Q: The target is a tetratricopeptide repeat-containing protein from Enterobacterales.

Target sequence: MPGLNPLIISKINEANNLYKDGDIDGAVKSYITILDELDEAPGGRYKSTEARLIVMSLYKIYFSREDFLLAKKWAEEAFKFDVPERATSELINLGAAHLKLGEFNEAYECFLKAYEKGNQRAFREEDPVNRHGFNRHLRVI

Starting minibinder: MPRSKLTNQEVDILLEYIEEGPPDSRAALDAVAEMMGIAPEDRSRLIDRLLEEYRRGNVDAVIED

Folding the sequences together gives this model.
């Protein structure tokens, strides 16, 4: 993994503070600006841990605001990064966005892959609707 | 109340640095925890526990139920 850039860390923490203070649009604009800056770096954004964290934050923001099309977009963006083999969060996030959009087969496929990688760990602290939807689909089969 | 465990997502990210990062990666773990919004008063304790349980092969012990 490349080393972290202290200037980028500082910008991310400032954007996080905007979000905490209720300036959601300001936080999103700041995150996007940082991503554009990271695209100019050697290796582009997809080699940047900072960018991966920003993408996950954007997913969370749009999901919590019930903008599930944009939440799905950012959940899909997360798959462009080099993701450790054990990691399940990207699959849970994409599955949750699919579920909210009524895309049930796609959600099930995501949740099944997450379960195969992390078993019950993948669903710890997840929205009970995600776990319920996965379990219900299994029962029908 | 002091936070005792990490979310699965937080563990997924922090383990990336434990498993694939430079051998001396504690500063990176601290920075990643800060960027994820883990409160300052919880960071050292949660990272120390994650590292300890990782060395034991028992990461599930630090993930919130």
């Amino acid at each position: 993994m490349p080393g972290l850039n202290p200037l980028i860390i500082s910008k991310i923490n400032e954007a996080n503070n905007l979000y905490k203070d209720g300036d959601i649009d300001g936080a999103v604009k700041s995150y996007i600006t940082i991503l554009d800056e990271l695209d100019e770096a050697p290796g582009g954004r997809y080699k940047s841990t900072e960018a991966r964290l920003i993408v996950m934050s954007l997913y969370k923001i749009y999901f919590s605001r019930e903008d599930f099309l944009l939440a799905k977009k950012w959940a899909e963006e997360a798959f462009k990064f080099d993701v450790p083999e054990r990691a399940t969060s990207e699959l849970i996030n994409l599955g949750a966005a699919h579920l909210k959009l009524g895309e049930f087969n796609e959600a099930y496929e995501c949740f099944l892959k997450a379960y195969e990688k992390g078993n019950q760990r993948a669903f710890r602290e997840e929205d009970p609707v995600n776990r319920h939807g996965f379990n219900r689909h299994l029962r029908v089969i | 109340m002091p936070r005792s465990k990490l979310t699965n997502q937080e563990v997924d990210i922090l383990l990336e640095y434990i498993e694939e990062g430079p051998p001396d990666s504690r500063a990176a773990l601290d920075a990643v925890a800060e960027m994820m919004g883990i409160a300052p008063e919880d960071r050292s304790r949660l990272i120390d526990r994650l590292l300890e349980e990782y060395r034991r092969g028992n990461v599930d012990a630090v993930i919130e139920d």

A: All structures and binding outcomes here come from computation, not from experiment.

Q: The first mutant is E19K, in the binder's first helix, where the glutamate only grazes target R86. What happens?

A: The predicted effect is strongly negative, and no reliable binding arrangement emerges. A lysine beside R86 probably introduces repulsion between positive charges.

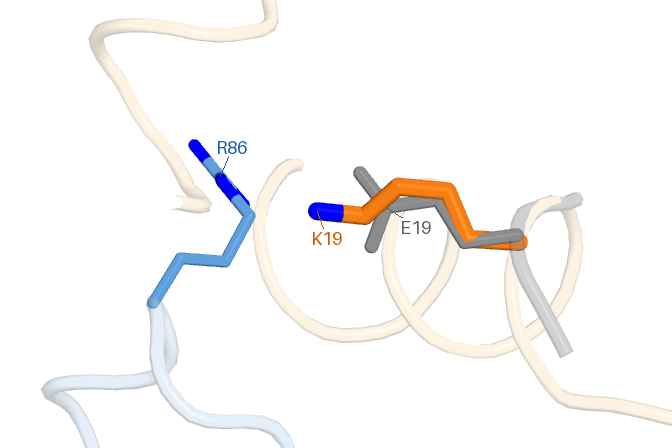
E19K overlaid on the parent complex near target R86, with the old side chain gray, the new one orange and target residues blue. In every panel, a dashed line is a polar contact in that particular model; the text follows the consensus of the predictions, so the two can differ.

Q: In the same helix, E16 rests against target M1 and P84 and forms a salt bridge with R52. What about E16F?

A: It ranks far lower, with no dependable placement on the target. The ring may be too bulky here, and it offers R52 no polar partner.

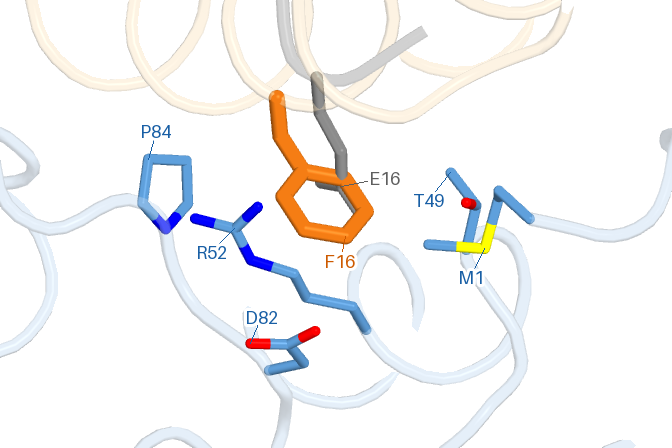
E16F beside target M1, R52 and P84.

Q: N8, early in that helix, hydrogen-bonds to target T88 and R121. How does N8R fare?

A: Predicted binding is much weaker, and the binder's position becomes uncertain. Arginine is probably too long to keep those bonds, and it brings positive charge toward target R121.

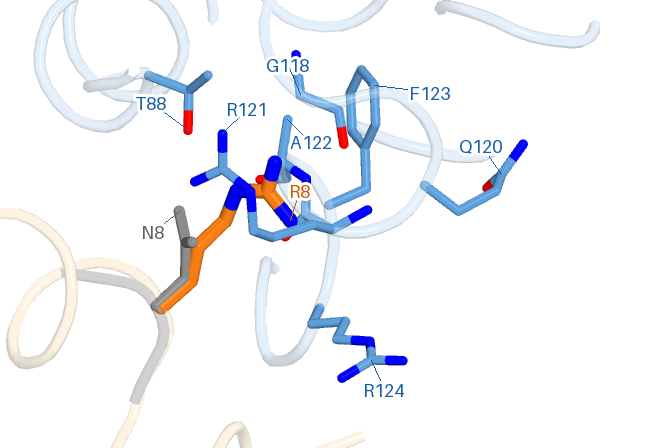
N8R overlaid on the parent complex near target T88 and R121.

Q: I13 sits midway along the first helix, against target L53 and M56. What does I13F do?

A: The modelled interaction gets stronger, and this becomes the parent sequence. Phenylalanine keeps those contacts and also reaches target T49 and R52, so the ring likely covers the patch more fully. Binder M35 gains contact with T49, while binder Q9 loses its hydrogen bond to target K60.

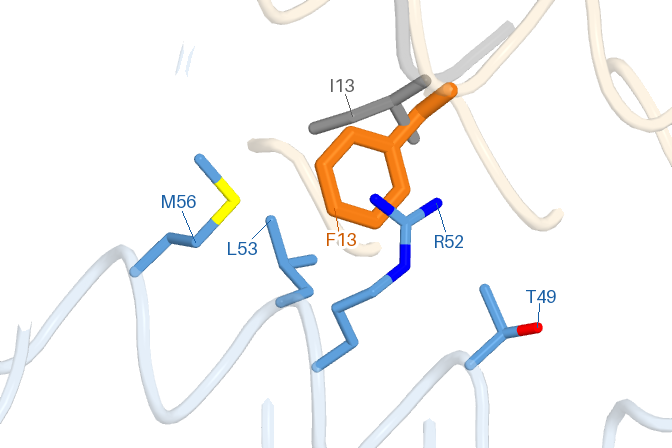
I13F among target T49, R52, L53 and M56.

Q: E64, in the binder's tail, just brushes target R124 and E125. And E64A?

A: It is predicted to be harmless, with no clear gain, so the parent sequence stays. Alanine lies against E125, and binder M35 loses its T49 contact. The glutamate apparently contributes little.

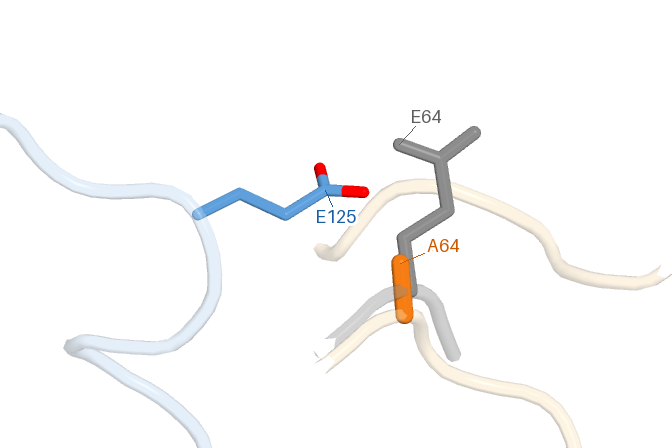
E64A next to target E125.

Q: S4 lies in the loop before the first helix and makes no lasting contact with the target. What comes of S4D?

A: Predicted binding is stronger, and the mutation joins I13F in the parent sequence. The aspartate also stays clear of the target. Elsewhere, binder N8 gains a hydrogen bond to target S89 and binder E19 settles against R86, while binder Q9, L15 and Y17 lose some packing. The contacts leave the gain unexplained, though it could be an indirect effect of charge or loop shape.

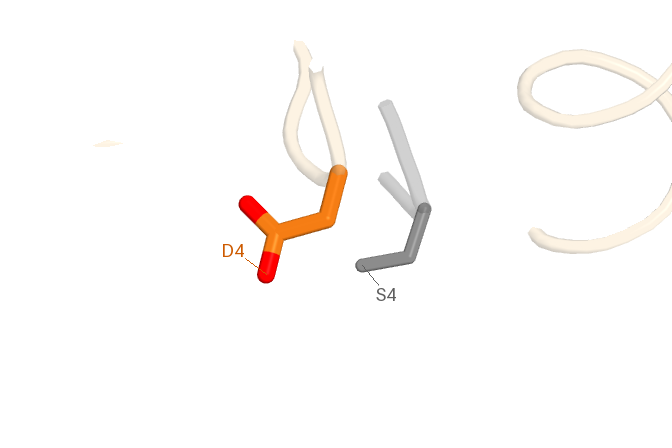
S4D, with no target residue near enough to show.

Q: E20, late in the first helix, has no consistent partner on the target. How does E20N compare?

A: It ranks higher and is carried forward with I13F and S4D. Asparagine touches target M1, and binder M35 makes contact with target L4, although binder E34 loses its hydrogen bond to target N13. A shorter, neutral side chain may sit more comfortably by the target's N-terminus.

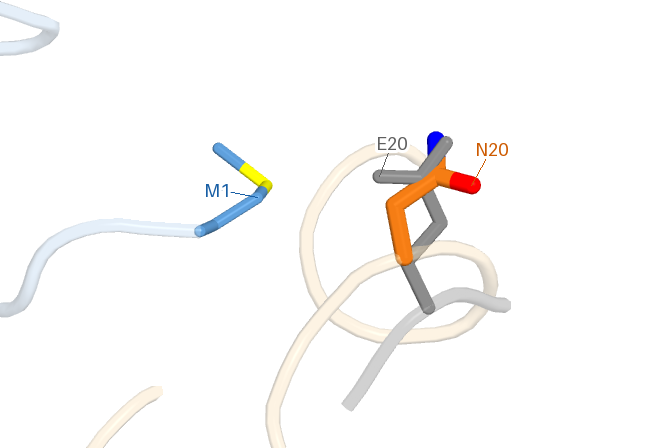
E20N beside target M1.

Q: Binder F13 lies across target T49, R52, L53 and M56. What happens with F13L?

A: The modelled interaction gets much weaker. Leucine only skims T49 and R52, the binder moves, and its V32 loses contact with target L4. Being hydrophobic seems insufficient here without the ring's broad surface.

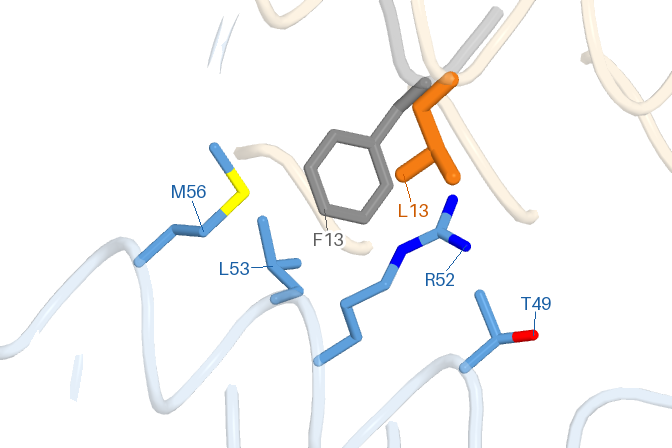
F13L among target T49, R52, L53 and M56.

Q: In the current parent sequence, first-helix Q9 touches target M56, hydrogen-bonds to K60 and has a backbone hydrogen bond with S89. What about Q9Y?

A: This mutation is predicted to be very harmful. Tyrosine lies against M56 and K60 without either hydrogen bond, and the binder repositions. Its L15 and E34 gain contacts, but its N8 loses the bond to target S89 and its E19 the salt bridge with R86. The ring probably needs more room than this spot allows.

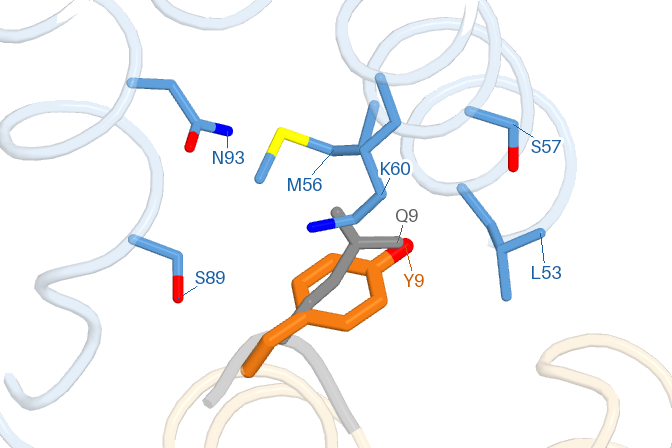
Q9Y near target M56, K60 and S89.

Q: F13Y adds a hydroxyl to the ring that covers target T49, R52, L53 and M56. What is the result?

A: The predicted effect is strongly negative. Tyrosine keeps R52, L53 and M56 and hydrogen-bonds to target E90, but leaves T49. The binder sits differently, and its N8 and Q9 lose their hydrogen bonds to target S89. Accommodating the hydroxyl may pull the helix out of place.

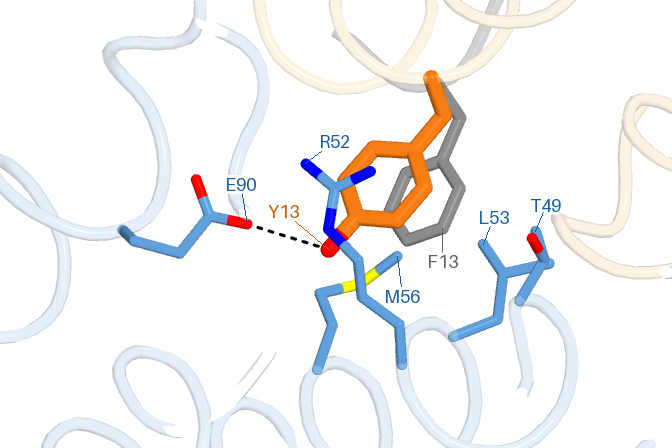
F13Y near target R52, L53, M56 and E90.

Q: On the binder's second helix, E34 leans against target I9. How does E34M do?

A: It ranks far lower. Methionine touches target N13 instead, while binder N20 loses target M1 and binder V32 loses L4. Weaker packing around the target's N-terminus may contribute, but hardly explains so large a drop.

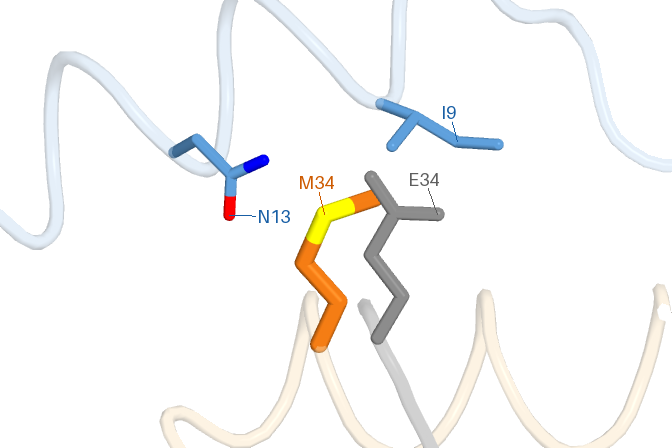
E34M beside target I9 and N13.

Q: F13I puts the original isoleucine back in place of the ring against target T49, R52, L53 and M56. What follows?

A: Predicted binding is much weaker, with no trustworthy arrangement of the complex. As with leucine, the smaller side chain probably covers too little of the patch. The starting design does find a position with I13, so the cost may depend on the accompanying S4D and E20N.

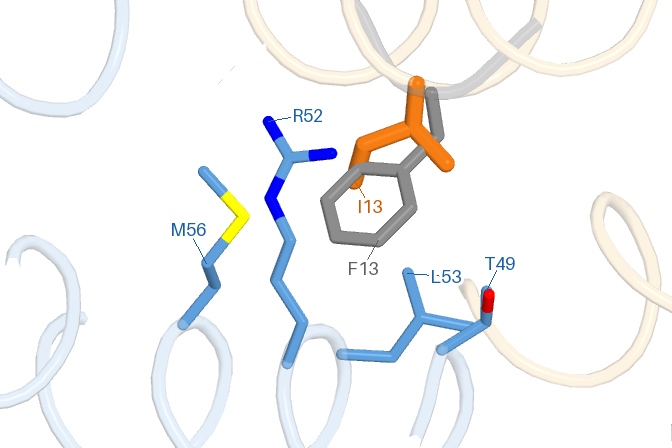
F13I among target T49, R52, L53 and M56.

Q: Binder E16 now touches target M1 and P84, without its earlier salt bridge. What does E16Q change?

A: The modelled interaction is about as strong as before, and the mutation is not kept. Glutamine retains both contacts and hydrogen-bonds to target R52. Binder A31 gains contact with target L4, while binder M35 loses its backbone bond with target N16. Size and polarity seem to matter more here than charge.

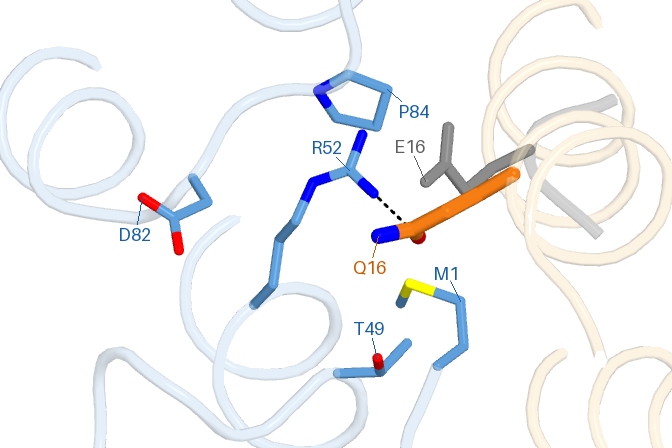
E16Q beside target M1, R52 and P84.

Q: And E16W, replacing that same glutamate against target M1 and P84?

A: The modelled interaction gets far weaker. Tryptophan adds contacts with target T49 and R52, but the binder is displaced. Its N8 and Q9 lose their bonds to target S89, and its E19 leaves R86. Together with E16F, this suggests that large rings disrupt the fit even when they touch more of the target.

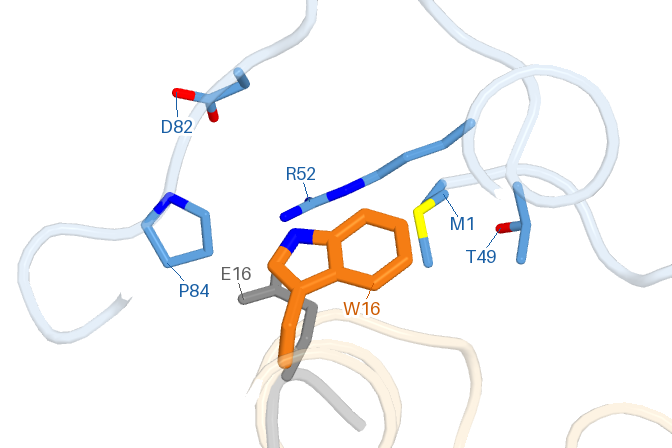
E16W near target M1, T49, R52 and P84.

Q: V11, in the first helix, makes only glancing contact with target R121. What about V11A?

A: It is predicted to be very harmful. Alanine has no lasting target contact, and the binder moves, losing the bonds from its N8 and Q9 to target S89 and the contact between its N20 and target M1. Valine may support the binder's own fold, since its direct contact seems too slight to account for this.

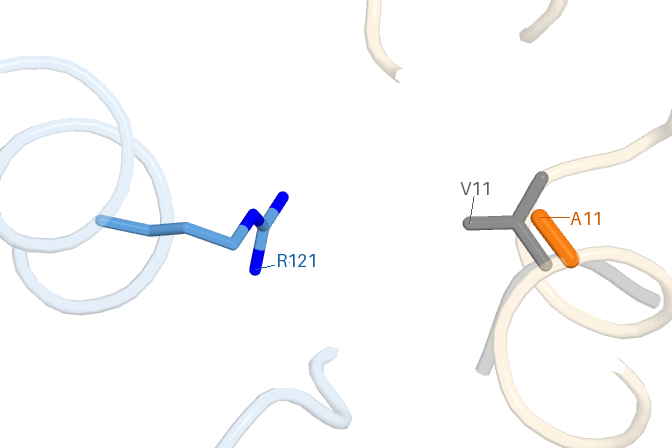
V11A near target R121.

Q: A31, in the second helix, lightly touches target L4 and I9. How does A31V rank?

A: It ranks lower, though the drop is not drastic. Valine presses against L4, but binder V32 loses that contact, and binder E16 and N20 both lose target M1. The extra bulk may nudge the target's N-terminal segment away.

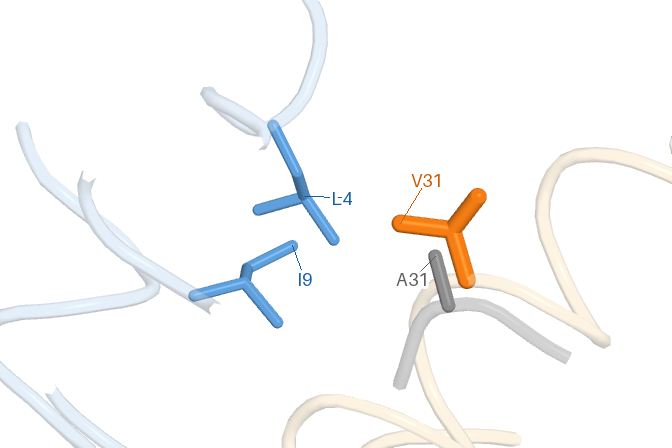
A31V beside target L4 and I9.

Q: First-helix D12 touches target A87, hydrogen-bonds to the backbone of T88 and S89 and to the S89 side chain, and forms a salt bridge with R121. It also lies near the like-charged target E90. What does D12V do?

A: Predicted binding is far weaker, and no convincing complex forms. Valine's side chain can supply neither the hydrogen bonds nor the salt bridge, which likely outweighs any relief from repulsion by E90.

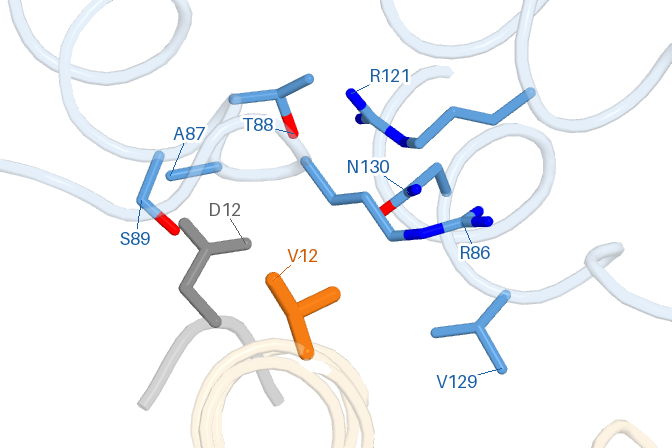
D12V near target A87, T88, S89 and R121.

Q: Q9I replaces the glutamine that touches target M56, bonds to K60 and has a backbone bond with S89. What is its effect?

A: The predicted effect is neutral, so the parent sequence keeps Q9. Isoleucine lies against M56 and S89 and preserves the backbone bond, but not the bond to K60. That bond appears replaceable, which supports bulk as the likely problem with tyrosine.

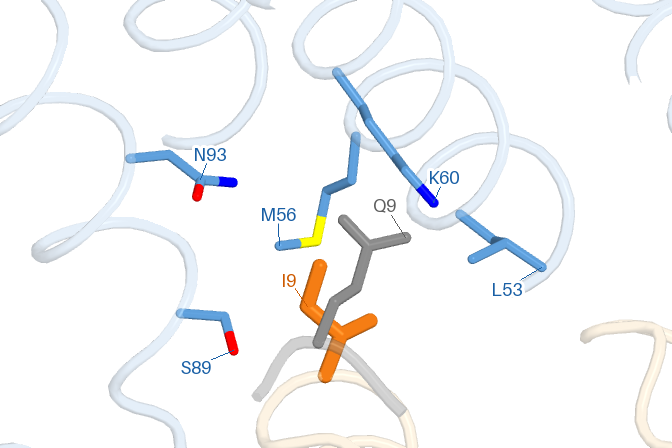
Q9I near target M56, K60 and S89.

Q: Second-helix M35 nestles among target L4, I9, I12, E50 and L53, and has a backbone hydrogen bond with N16. How does M35Q fare?

A: It ranks far lower, and the binder has no reliable position. Glutamine is similar in length, but its polar amide is probably a poor match for this mostly hydrophobic pocket.

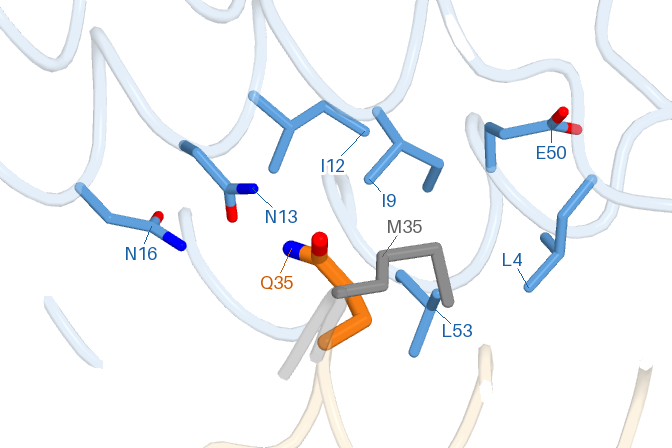
M35Q among target L4, I9, I12, E50 and L53.

Q: Which design ranks highest overall?

A: The one combining S4D, I13F and E20N. Its predicted binding is much stronger than that of the starting design, and its interface is modelled with confidence.

Final sequence: MPRDKLTNQEVDFLLEYIENGPPDSRAALDAVAEMMGIAPEDRSRLIDRLLEEYRRGNVDAVIED

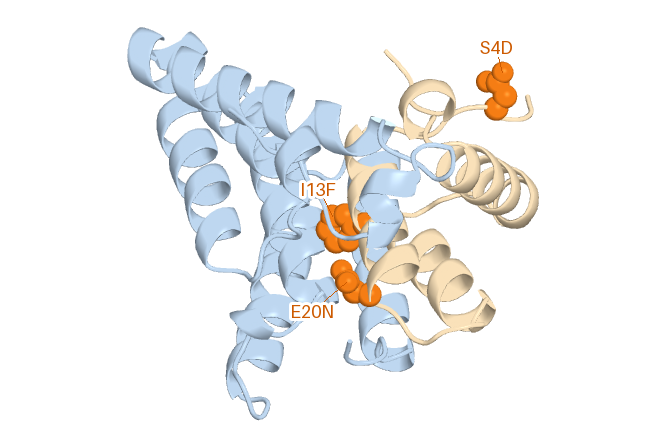
The whole final complex, with the target pale blue, the binder pale orange and the side chains that differ from the start as orange spheres.

Q: What does this target want from a binder?

A: The predictions favor hydrophobic anchors alongside a polar network. Binder F13 covers target T49, R52, L53 and M56, where leucine, isoleucine and tyrosine all rank lower. Binder M35 fills the pocket by target L4, I9 and I12, where a nonpolar side chain is preferred. Binder D12 and N8 hydrogen-bond to target T88 and S89, and D12 pairs with R121, so short polar side chains suit both positions.

Around these, the predictions favor binder E19 facing target R86, N20 beside target M1 and a small residue at binder position 31. They also favor binder D4, V11 and E34, for less clear reasons. Binder position 9 accepts glutamine or isoleucine, 16 accepts glutamate or glutamine, and 64 tolerates alanine.

The changes they disfavor include large rings at binder positions 9 and 16 and positive charges at 8 and 19, near the target's arginines. A new local contact is not predicted to pay off when it moves the binder and breaks the hydrogen bonds to target S89.